# Designing a nanobody against a DUF3224 domain protein, one change at a time

The target is a DUF3224 domain-containing protein from the bacterium Maritalea. DUF stands for "domain of unknown function". The binder is a nanobody, a single antibody domain that reaches its target mostly through three loops, CDR1, CDR2 and CDR3. Both chains are numbered sequentially from their first residue, so the nanobody numbers follow no antibody scheme.

Target sequence: MKLSGTYTHFAWDETVVKQINDQQKLSEALVKEEFDGDLKGSASIKMQIFYCEEGTAQYHGFRLFNGTLKGEQGTLTILETGTWTKDKATTNWQIVEGSGTGAFEGATGNGGYEAGHTKQVDWHLELTR

Starting nanobody: QVQLVESGGGLVQPGGSLRLSCAASGIIGNIRGMGWYRQAPGKQRELVARSIYGILTSYADSVKGRFTISRDNDKSTVYLQMNSLKPEDTAVYYCNIDWYNDDTRKVEDSWGQGTQVTVSS

The two are predicted to dock like this:
Amino acid sequence: MKLSGTYTHFAWDETVVKQINDQQKLSEALVKEEFDGDLKGSASIKMQIFYCEEGTAQYHGFRLFNGTLKGEQGTLTILETGTWTKDKATTNWQIVEGSGTGAFEGATGNGGYEAGHTKQVDWHLELTR
Amino acid sequence: QVQLVESGGGLVQPGGSLRLSCAASGIIGNIRGMGWYRQAPGKQRELVARSIYGILTSYADSVKGRFTISRDNDKSTVYLQMNSLKPEDTAVYYCNIDWYNDDTRKVEDSWGQGTQVTVSS
């Protein structure tokens, strides 16, 4: 099934793990999110972010979603990988197979988003269960 | 309701500098982003610079290397240091903030009244 919706972040706690030089660093972040649309509820993502040069980064992390799939309650873990370049995020999502509970039991699939300086992210996810 | 007060605009010669500031009051909830937009006569409002949680910074291509955004999260204040000003930087500069309202679970944002920046010889 093809799913779509939005999310917005509302908390971002980031710590520098290692400063390499004036522009390059590795950090870790915990980001809290509110989802709406075909997935409705809350999520948090723990991610690592490598800042390569001013305005560019690469990141990966696990998003733990808790909420509803079109009104049916469950939980799901999504692996996120992506890049930030030219003021745009390009992100790939992969459902962590075996992570789904309730509505997400047996769920697999992939999706992602591209987002710029918007206040919310428009995502898509193709889910099979 | 949130109120935003911009200051620091004015008239400056090409190559000069200005520092804009924006102080926010009446905020309920967690501040996410603070930034600056500008609008020249006959043009659409455009992003100049934005600081998200004091960590993530973005700039319009036309101002990179010349403008620097900074913010004081404890005082709900954002600054724009504008160096090497050019006539094409002439515009009304608007402060914008957004925050997540825990009670409504919605992002709220507000705009300042604007401050004029004029760069002419």

The site is mostly strand. One target strand, from Thr8 to Val16, supplies His9, Phe10, Ala11 and Trp12, then the acidic pair Asp13 and Glu14. Around it lie Lys25, Glu34, Tyr51, Trp84, His117 and Lys119, so the surface mixes aromatic patches with charges of both signs.

The structures and the binding outcomes here are all computed; nothing has been measured in a laboratory.

In the starting model, binder Arg32 (CDR1) hydrogen-bonds to target Thr8 and to the backbone of His9 and Lys119. Binder Tyr53 (CDR2) lies along His9 to Trp12. In CDR3, binder Arg105 pairs with Glu34 and binder Asp109 with Lys119. Each variant below is compared with the working design, the best found up to that point.

## 1. Arg32→Tyr + Ile52→His

This variant changes CDR1 and CDR2 together, and the calculation gives it a large predicted loss. The working design stays as it was. Arg32 bonds to Thr8 and to two stretches of target backbone, and also rests against His9, while Ile52 only grazes His9. The model finds no reliable placement for the variant, so its new contacts can't be read. A likely factor is that tyrosine lacks arginine's charge and has fewer hydrogen-bonding groups, but the two changes are not separated.

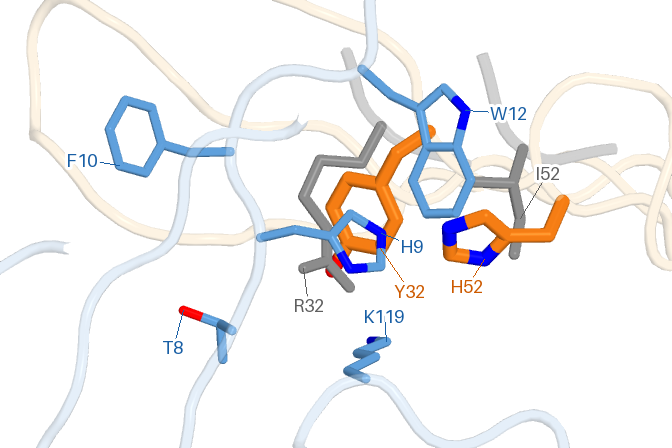
Binder Arg32→Tyr and Ile52→His, with the old side chains in gray, the new ones in orange and target residues Thr8, His9, Phe10, Trp12 and Lys119 in blue. Throughout, dashed lines are the polar contacts of just the one model drawn; only those that persist from model to model count as bonds in the text.

## 2. Arg50→Glu + Ser58→Asn

Both changes are in CDR2, and predicted binding is weaker, so neither is kept. Arg50 has no steady contact with the target in the working design, whereas Ser58 hydrogen-bonds to target His117. The variant's pose is too uncertain to show what replaces that bond. Glutamate reverses the charge at position 50, which may not suit a site with several acidic residues.

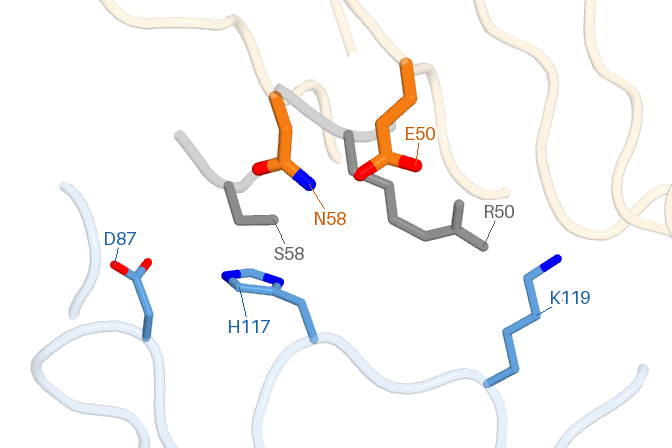
Binder Ser58→Asn and Arg50→Glu near target residues Asp87, His117 and Lys119.

## 3. Asn30→Arg + Tyr100→Trp

This pair joins a CDR1 change to a CDR3 change, and it brings a predicted gain. Both are carried forward. Tyr100 packs against target Phe10 alone; Trp100 reaches Thr8, Phe10 and Glu34. Arg30 makes only light contact with Phe10 and Ala11, much as Asn30 did with Phe10. Arg32 gives up its bond to Thr8 and its packing on His9, but keeps its backbone bonds. Tryptophan's larger aromatic surface probably helps, though Arg30's share is unknown.

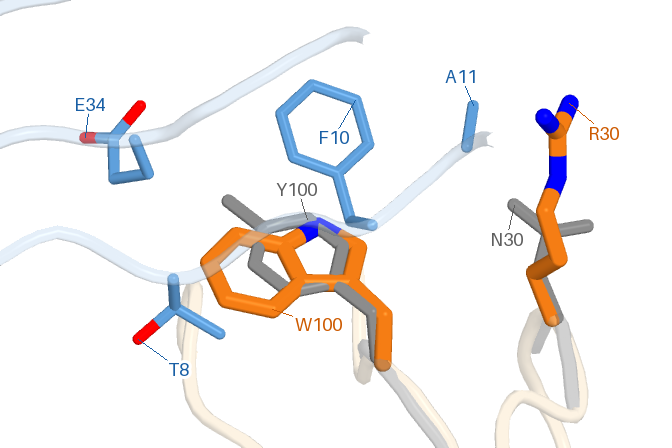
Binder Tyr100→Trp and Asn30→Arg beside target residues Thr8, Phe10, Ala11 and Glu34.

## 4. Ile52→Met + Ile55→Tyr

These two CDR2 changes are disfavored by the calculation, and the working design is unchanged. The whole binder shifts on the target. Ile55 had packed on Glu14; Tyr55 instead meets Trp84, Gly116 and His117, and its side chain bonds to the backbone of Gly116. Met52 lightly touches His9, His117 and Thr118. Meanwhile Tyr53 loses its bond to the His9 side chain and its packing on Phe10 and Ala11. Tyrosine's extra bulk at position 55 may contribute to the shift, but the contacts, some gained and some lost, don't settle the cause.

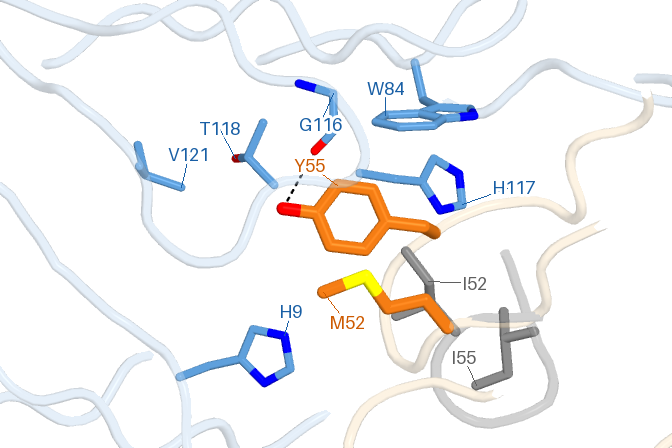
Binder Ile55→Tyr and Ile52→Met, with the old binder laid onto the new pose and target residues His9, Trp84, Gly116, His117, Thr118 and Val121 drawn.

## 5. Arg30→Tyr + Arg105→Tyr

Here two arginines, one in CDR1 and one in CDR3, become tyrosines. Predicted binding is much weaker, and both arginines stay. Arg30 has only light contact with Phe10 and Ala11, but Arg105 forms a salt bridge with target Glu34. The variant has no trustworthy pose to compare. Neutral tyrosine cannot replace that charge pairing, which is a plausible part of the loss.

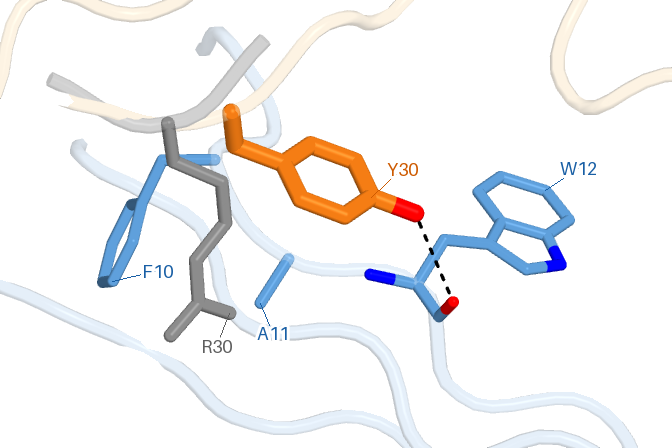
Binder Arg30→Tyr near target residues Phe10, Ala11 and Trp12.

## 6. Arg30→Ala + Asp109→Ser

This variant trims one side chain in CDR1 and another in CDR3, and is predicted to be very harmful. Neither change is adopted. Asp109 packs on target Lys119 and forms a salt bridge with it, while Arg30 sits lightly by Phe10 and Ala11. Again the model offers no dependable arrangement. Serine carries no charge to pair with the lysine, a likely contributor, although the loss of Arg30 could matter too.

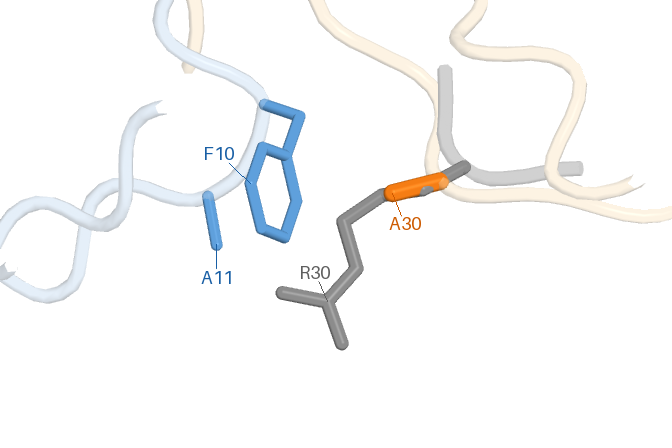
Binder Arg30→Ala near target residues Phe10 and Ala11.

## 7. Tyr53→Phe + Asp109→Tyr

With these changes in CDR2 and CDR3, the calculation predicts a loss, and the working design stands. Tyr53 bonds to the backbone of His9 and Ala11 and to the His9 side chain, and it packs along His9 to Trp12. Phenylalanine keeps the ring but not the hydroxyl. Asp109→Tyr removes the negative charge facing Lys119, which probably hurts. With the pose unresolved, the two effects can't be weighed against each other.

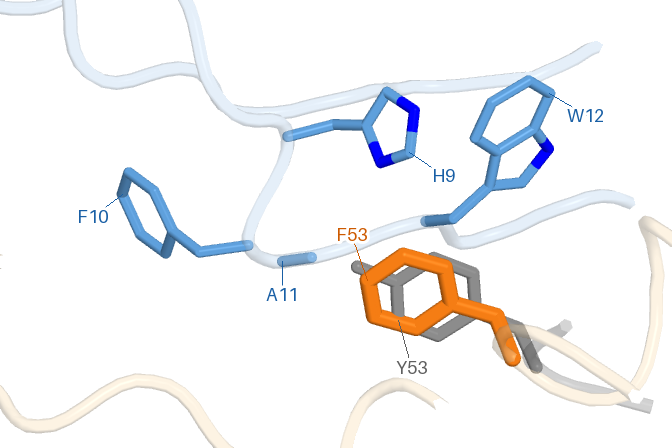
Binder Tyr53→Phe beside target residues His9, Phe10, Ala11 and Trp12.

## 8. Tyr53→Arg + Ser58→Lys

Two positive charges enter CDR2, and predicted binding is reduced, so the variant is set aside. Arg53 keeps only the packing on target Trp12, losing Tyr53's hydrogen bonds and its other neighbors. Lys58 packs on His117 where Ser58 had hydrogen-bonded to it. Arg32 regains Thr8 and His9, and Ile55 gains Tyr51, but Leu56 leaves Trp12 and Asp109 no longer packs on Lys119. The large, charged side chains may suit these positions poorly; the contacts don't say which one costs more.

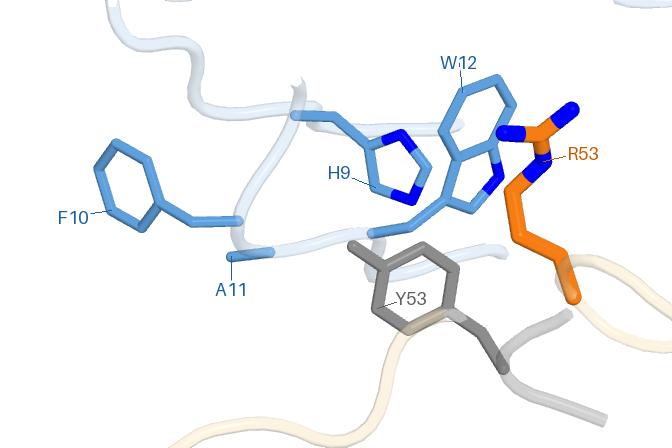
Binder Tyr53→Arg with target residues His9, Phe10, Ala11 and Trp12.

## 9. Ile52→Phe + Arg105→His

One change enlarges a CDR2 side chain and the other alters a CDR3 charge. Predicted binding is about the same, so the working design is retained. Phe52 now packs on His9, which Ile52 merely grazed. His105 hydrogen-bonds to Glu34 in place of arginine's salt bridge. Arg32 also packs on His9 and Ile55 on Trp12, while Asp109 loses its packing on Lys119. Histidine's ability to stay in polar contact with the glutamate may help explain why the balance holds.

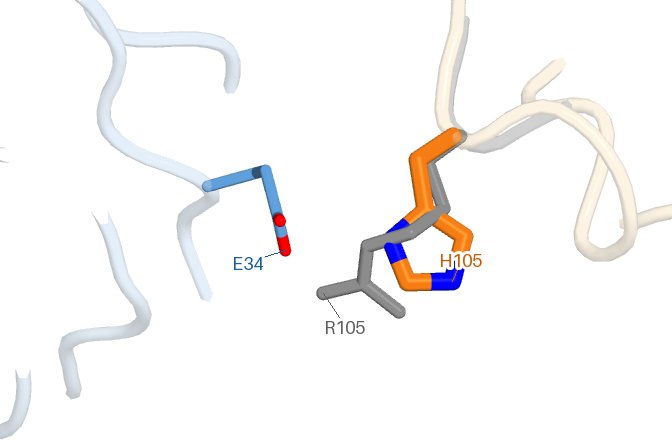
Binder Arg105→His facing target residue Glu34.

## 10. Arg32→Ser + Tyr53→Phe

This pair shortens a CDR1 side chain and removes a hydroxyl in CDR2, and it is strongly disfavored by the calculation. Both original residues remain. In the working design, Arg32 bonds to the backbone of His9 and Lys119, and Tyr53 covers the strand from His9 to Trp12. No confident interface emerges for the variant. Serine is far shorter than arginine and uncharged, so it probably cannot do the same job, but Phe53 may share the blame.

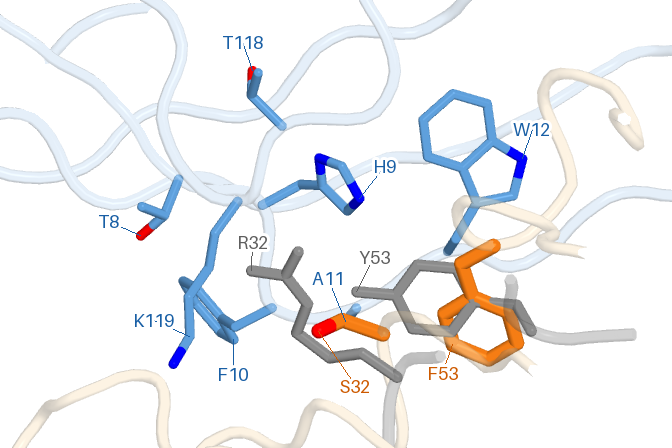
Binder Tyr53→Phe and Arg32→Ser near target residues Thr8, His9, Phe10, Ala11, Trp12, Thr118 and Lys119.

## 11. Arg32→Lys + Ile55→Asp

Position 32 keeps its positive charge here, while position 55 gains a negative one. The result is a predicted loss, and neither change is carried forward. Lys32 bonds to Thr8 and His9 and packs on His9, but no longer reaches the backbone of Lys119. Asp55 forms a salt bridge with target Lys25 and packs on Tyr51, yet it also sits close to Glu14. Leu56 picks up Tyr51 and Trp84, whereas Tyr53 loses several contacts. Repulsion between Asp55 and Glu14 may offset the new salt bridge.

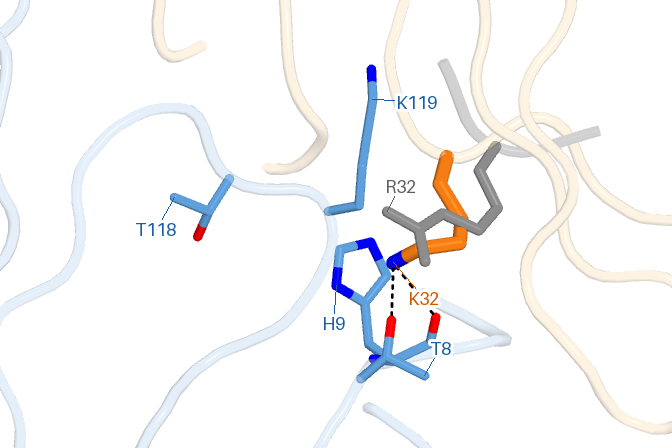
Binder Arg32→Lys near target residues Thr8, His9, Thr118 and Lys119.

## 12. Tyr53→Ala + Ile55→Tyr

In CDR2, one tyrosine goes and another arrives two positions along. The calculation predicts a large gain, and this variant becomes the working design. Ala53 keeps only the packing on Trp12. Tyr55 packs on Glu14, Val16, Lys25 and Tyr51, where Ile55 had only Glu14, and its backbone bonds to Glu14. Arg32 packs on His9 and Ile52 on Trp84 and His117, although Asp109 loses its packing on Lys119. Tyr55's larger aromatic side chain plausibly makes up for what Tyr53 gave, but the pair was tested only together.

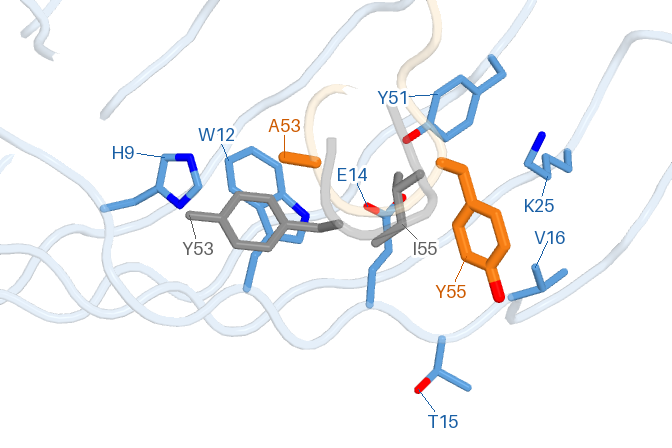
Binder Tyr53→Ala and Ile55→Tyr, with the old binder laid onto the new pose and target residues His9, Trp12, Glu14, Thr15, Val16, Lys25 and Tyr51 drawn.

## 13. Gly54→Ser + Asp102→Asn

This variant makes one small change in CDR2 and one in CDR3, and predicted binding is weaker. The working design is kept. Gly54 brushes Trp12 and Glu14, and Ser54 has no steady contact. Residue 102 touches nothing consistently before or after. Arg30 gains a salt bridge with target Asp13, while Tyr55 loses its backbone bond to Glu14. These mixed contacts don't clearly explain the result.

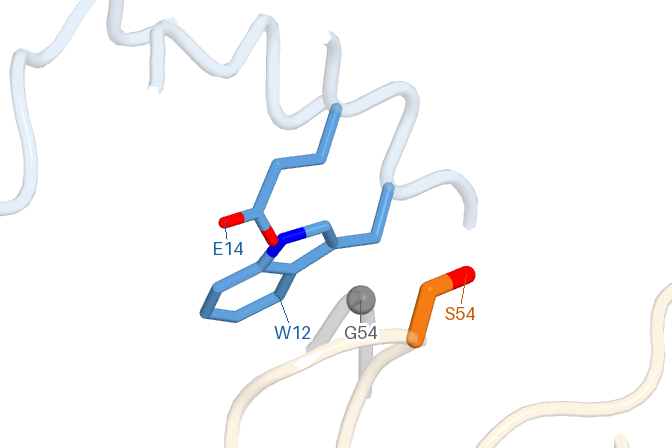
Binder Gly54→Ser near target residues Trp12 and Glu14.

## 14. Tyr55→Leu + Trp100→Phe

Two aromatic side chains are made smaller, one in CDR2 and one in CDR3. A large predicted loss follows, so both originals stay. Phe100 still packs on Thr8, Phe10 and Glu34, as Trp100 does. Leu55 keeps only Glu14, giving up Val16, Lys25 and Tyr51 along with the backbone bond. Ile52 also leaves Trp84, while Arg32, Val107 and Asp109 each gain a contact. Leucine's smaller, non-aromatic side chain is a likely factor, though Phe100 can't be cleared.

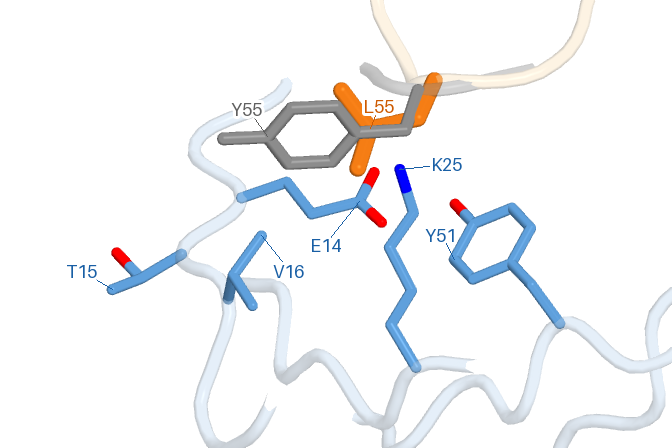
Binder Tyr55→Leu with target residues Glu14, Thr15, Val16, Lys25 and Tyr51.

## 15. Ala53→Arg + Gly54→Arg

Two neighboring small residues in CDR2 become arginines. The change is predicted to be harmful, and the working design is untouched. Arg53 packs on Trp12, just as Ala53 does, and Arg54 only grazes Glu14. Val107 gains Thr8, but Tyr55 loses its backbone bond to Glu14 and Leu56 its packing on Trp12. Two bulky, charged side chains may be hard to accommodate here, and they add little direct contact.

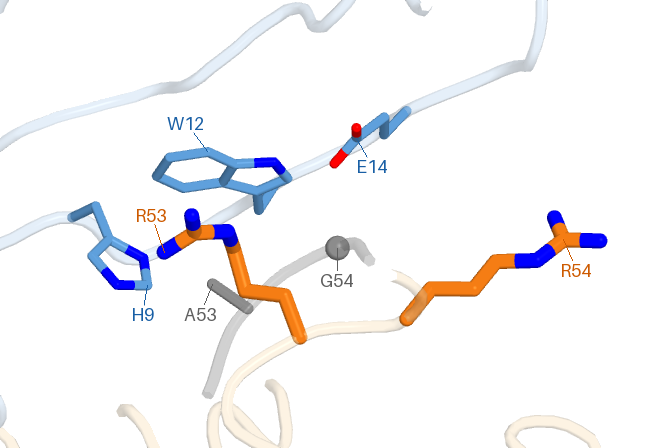
Binder Ala53→Arg and Gly54→Arg near target residues His9, Trp12 and Glu14.

## 16. Ile52→Met + Gly54→Ser

These are two modest CDR2 changes, and predicted binding is improved. Both enter the working design. Met52 packs on Trp84 and His117, as Ile52 did, and Ser54 now packs on Trp12. Elsewhere, Arg30 forms a salt bridge with Asp13, Arg32 bonds to Thr8 and Arg50 packs on His117. Tyr55's backbone bond to Glu14 and Leu56's packing on Trp12 are lost. The added contacts may outweigh those losses, but Ser54 fared worse beside Asn102, so it can't be credited alone.

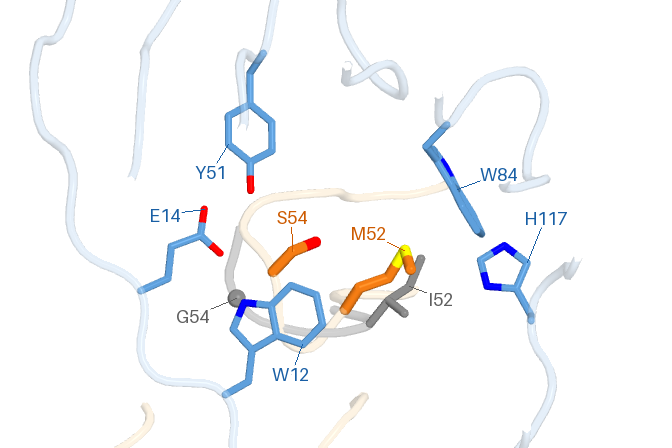
Binder Ile52→Met and Gly54→Ser near target residues Trp12, Glu14, Tyr51, Trp84 and His117.

## 17. Val107→Ser + Asp109→Gln

Both changes fall near the end of CDR3, and the calculation predicts a severe loss. Neither is adopted. Val107 packs on Thr8 and Lys119, and Asp109 pairs with Lys119 through its charge. The variant's placement is too uncertain for new contacts to be read. Glutamine is neutral and cannot form that salt bridge, which probably matters; the smaller, more polar Ser107 may add to the damage.

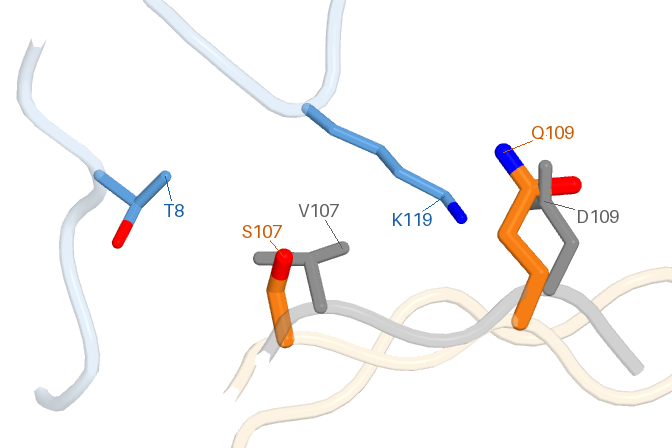
Binder Val107→Ser and Asp109→Gln near target residues Thr8 and Lys119.

## The final design

The best design overall is the one reached with Met52 and Ser54. It differs from the start by Asn30→Arg, Ile52→Met, Tyr53→Ala, Gly54→Ser, Ile55→Tyr and Tyr100→Trp, and its predicted binding is far stronger than the starting nanobody's.

Final nanobody: QVQLVESGGGLVQPGGSLRLSCAASGIIGRIRGMGWYRQAPGKQRELVARSMASYLTSYADSVKGRFTISRDNDKSTVYLQMNSLKPEDTAVYYCNIDWWNDDTRKVEDSWGQGTQVTVSS

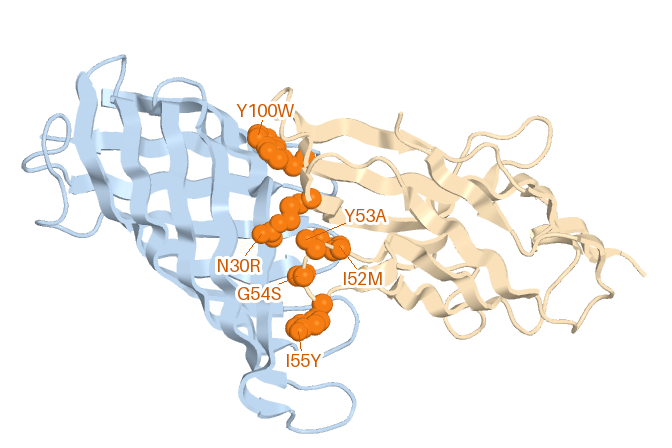
The whole final complex, with the target in pale blue, the binder in pale orange and the side chains that differ from the start as orange spheres.

## What this target wants from a binder

The predictions favor matching the target's charges. Asp109 faces Lys119, and all three neutral replacements came with losses, though always alongside another change. Arg105 faces Glu34; histidine was tolerated there in one pairing, while tyrosine was part of a large loss. Arg32 serves Thr8 and the backbone of His9 and Lys119, and tyrosine, serine and even lysine all appeared in weaker variants. Arg30 is favored too, with Asp13 as its partner in the final model.

Between these charges, the predictions favor broad aromatic surface. Position 100 suits a tryptophan against Thr8, Phe10 and Glu34. Position 55 suits a tyrosine spanning Glu14 to Tyr51, but only in the right setting: it accompanied a loss while Tyr53 was present and a large gain once residue 53 was alanine. Aspartate, close to Glu14, and leucine both did worse there.

Near Trp12, small residues at 53 and 54 look best, and arginine is better avoided at either. Met52 works in the final setting, against Trp84 and His117. Ser58 is best left alone, since asparagine and lysine both came with losses, and Val107 is a sensible residue to keep against Thr8 and Lys119. Because every variant carried two changes, these are preferences to test one at a time, not settled rules.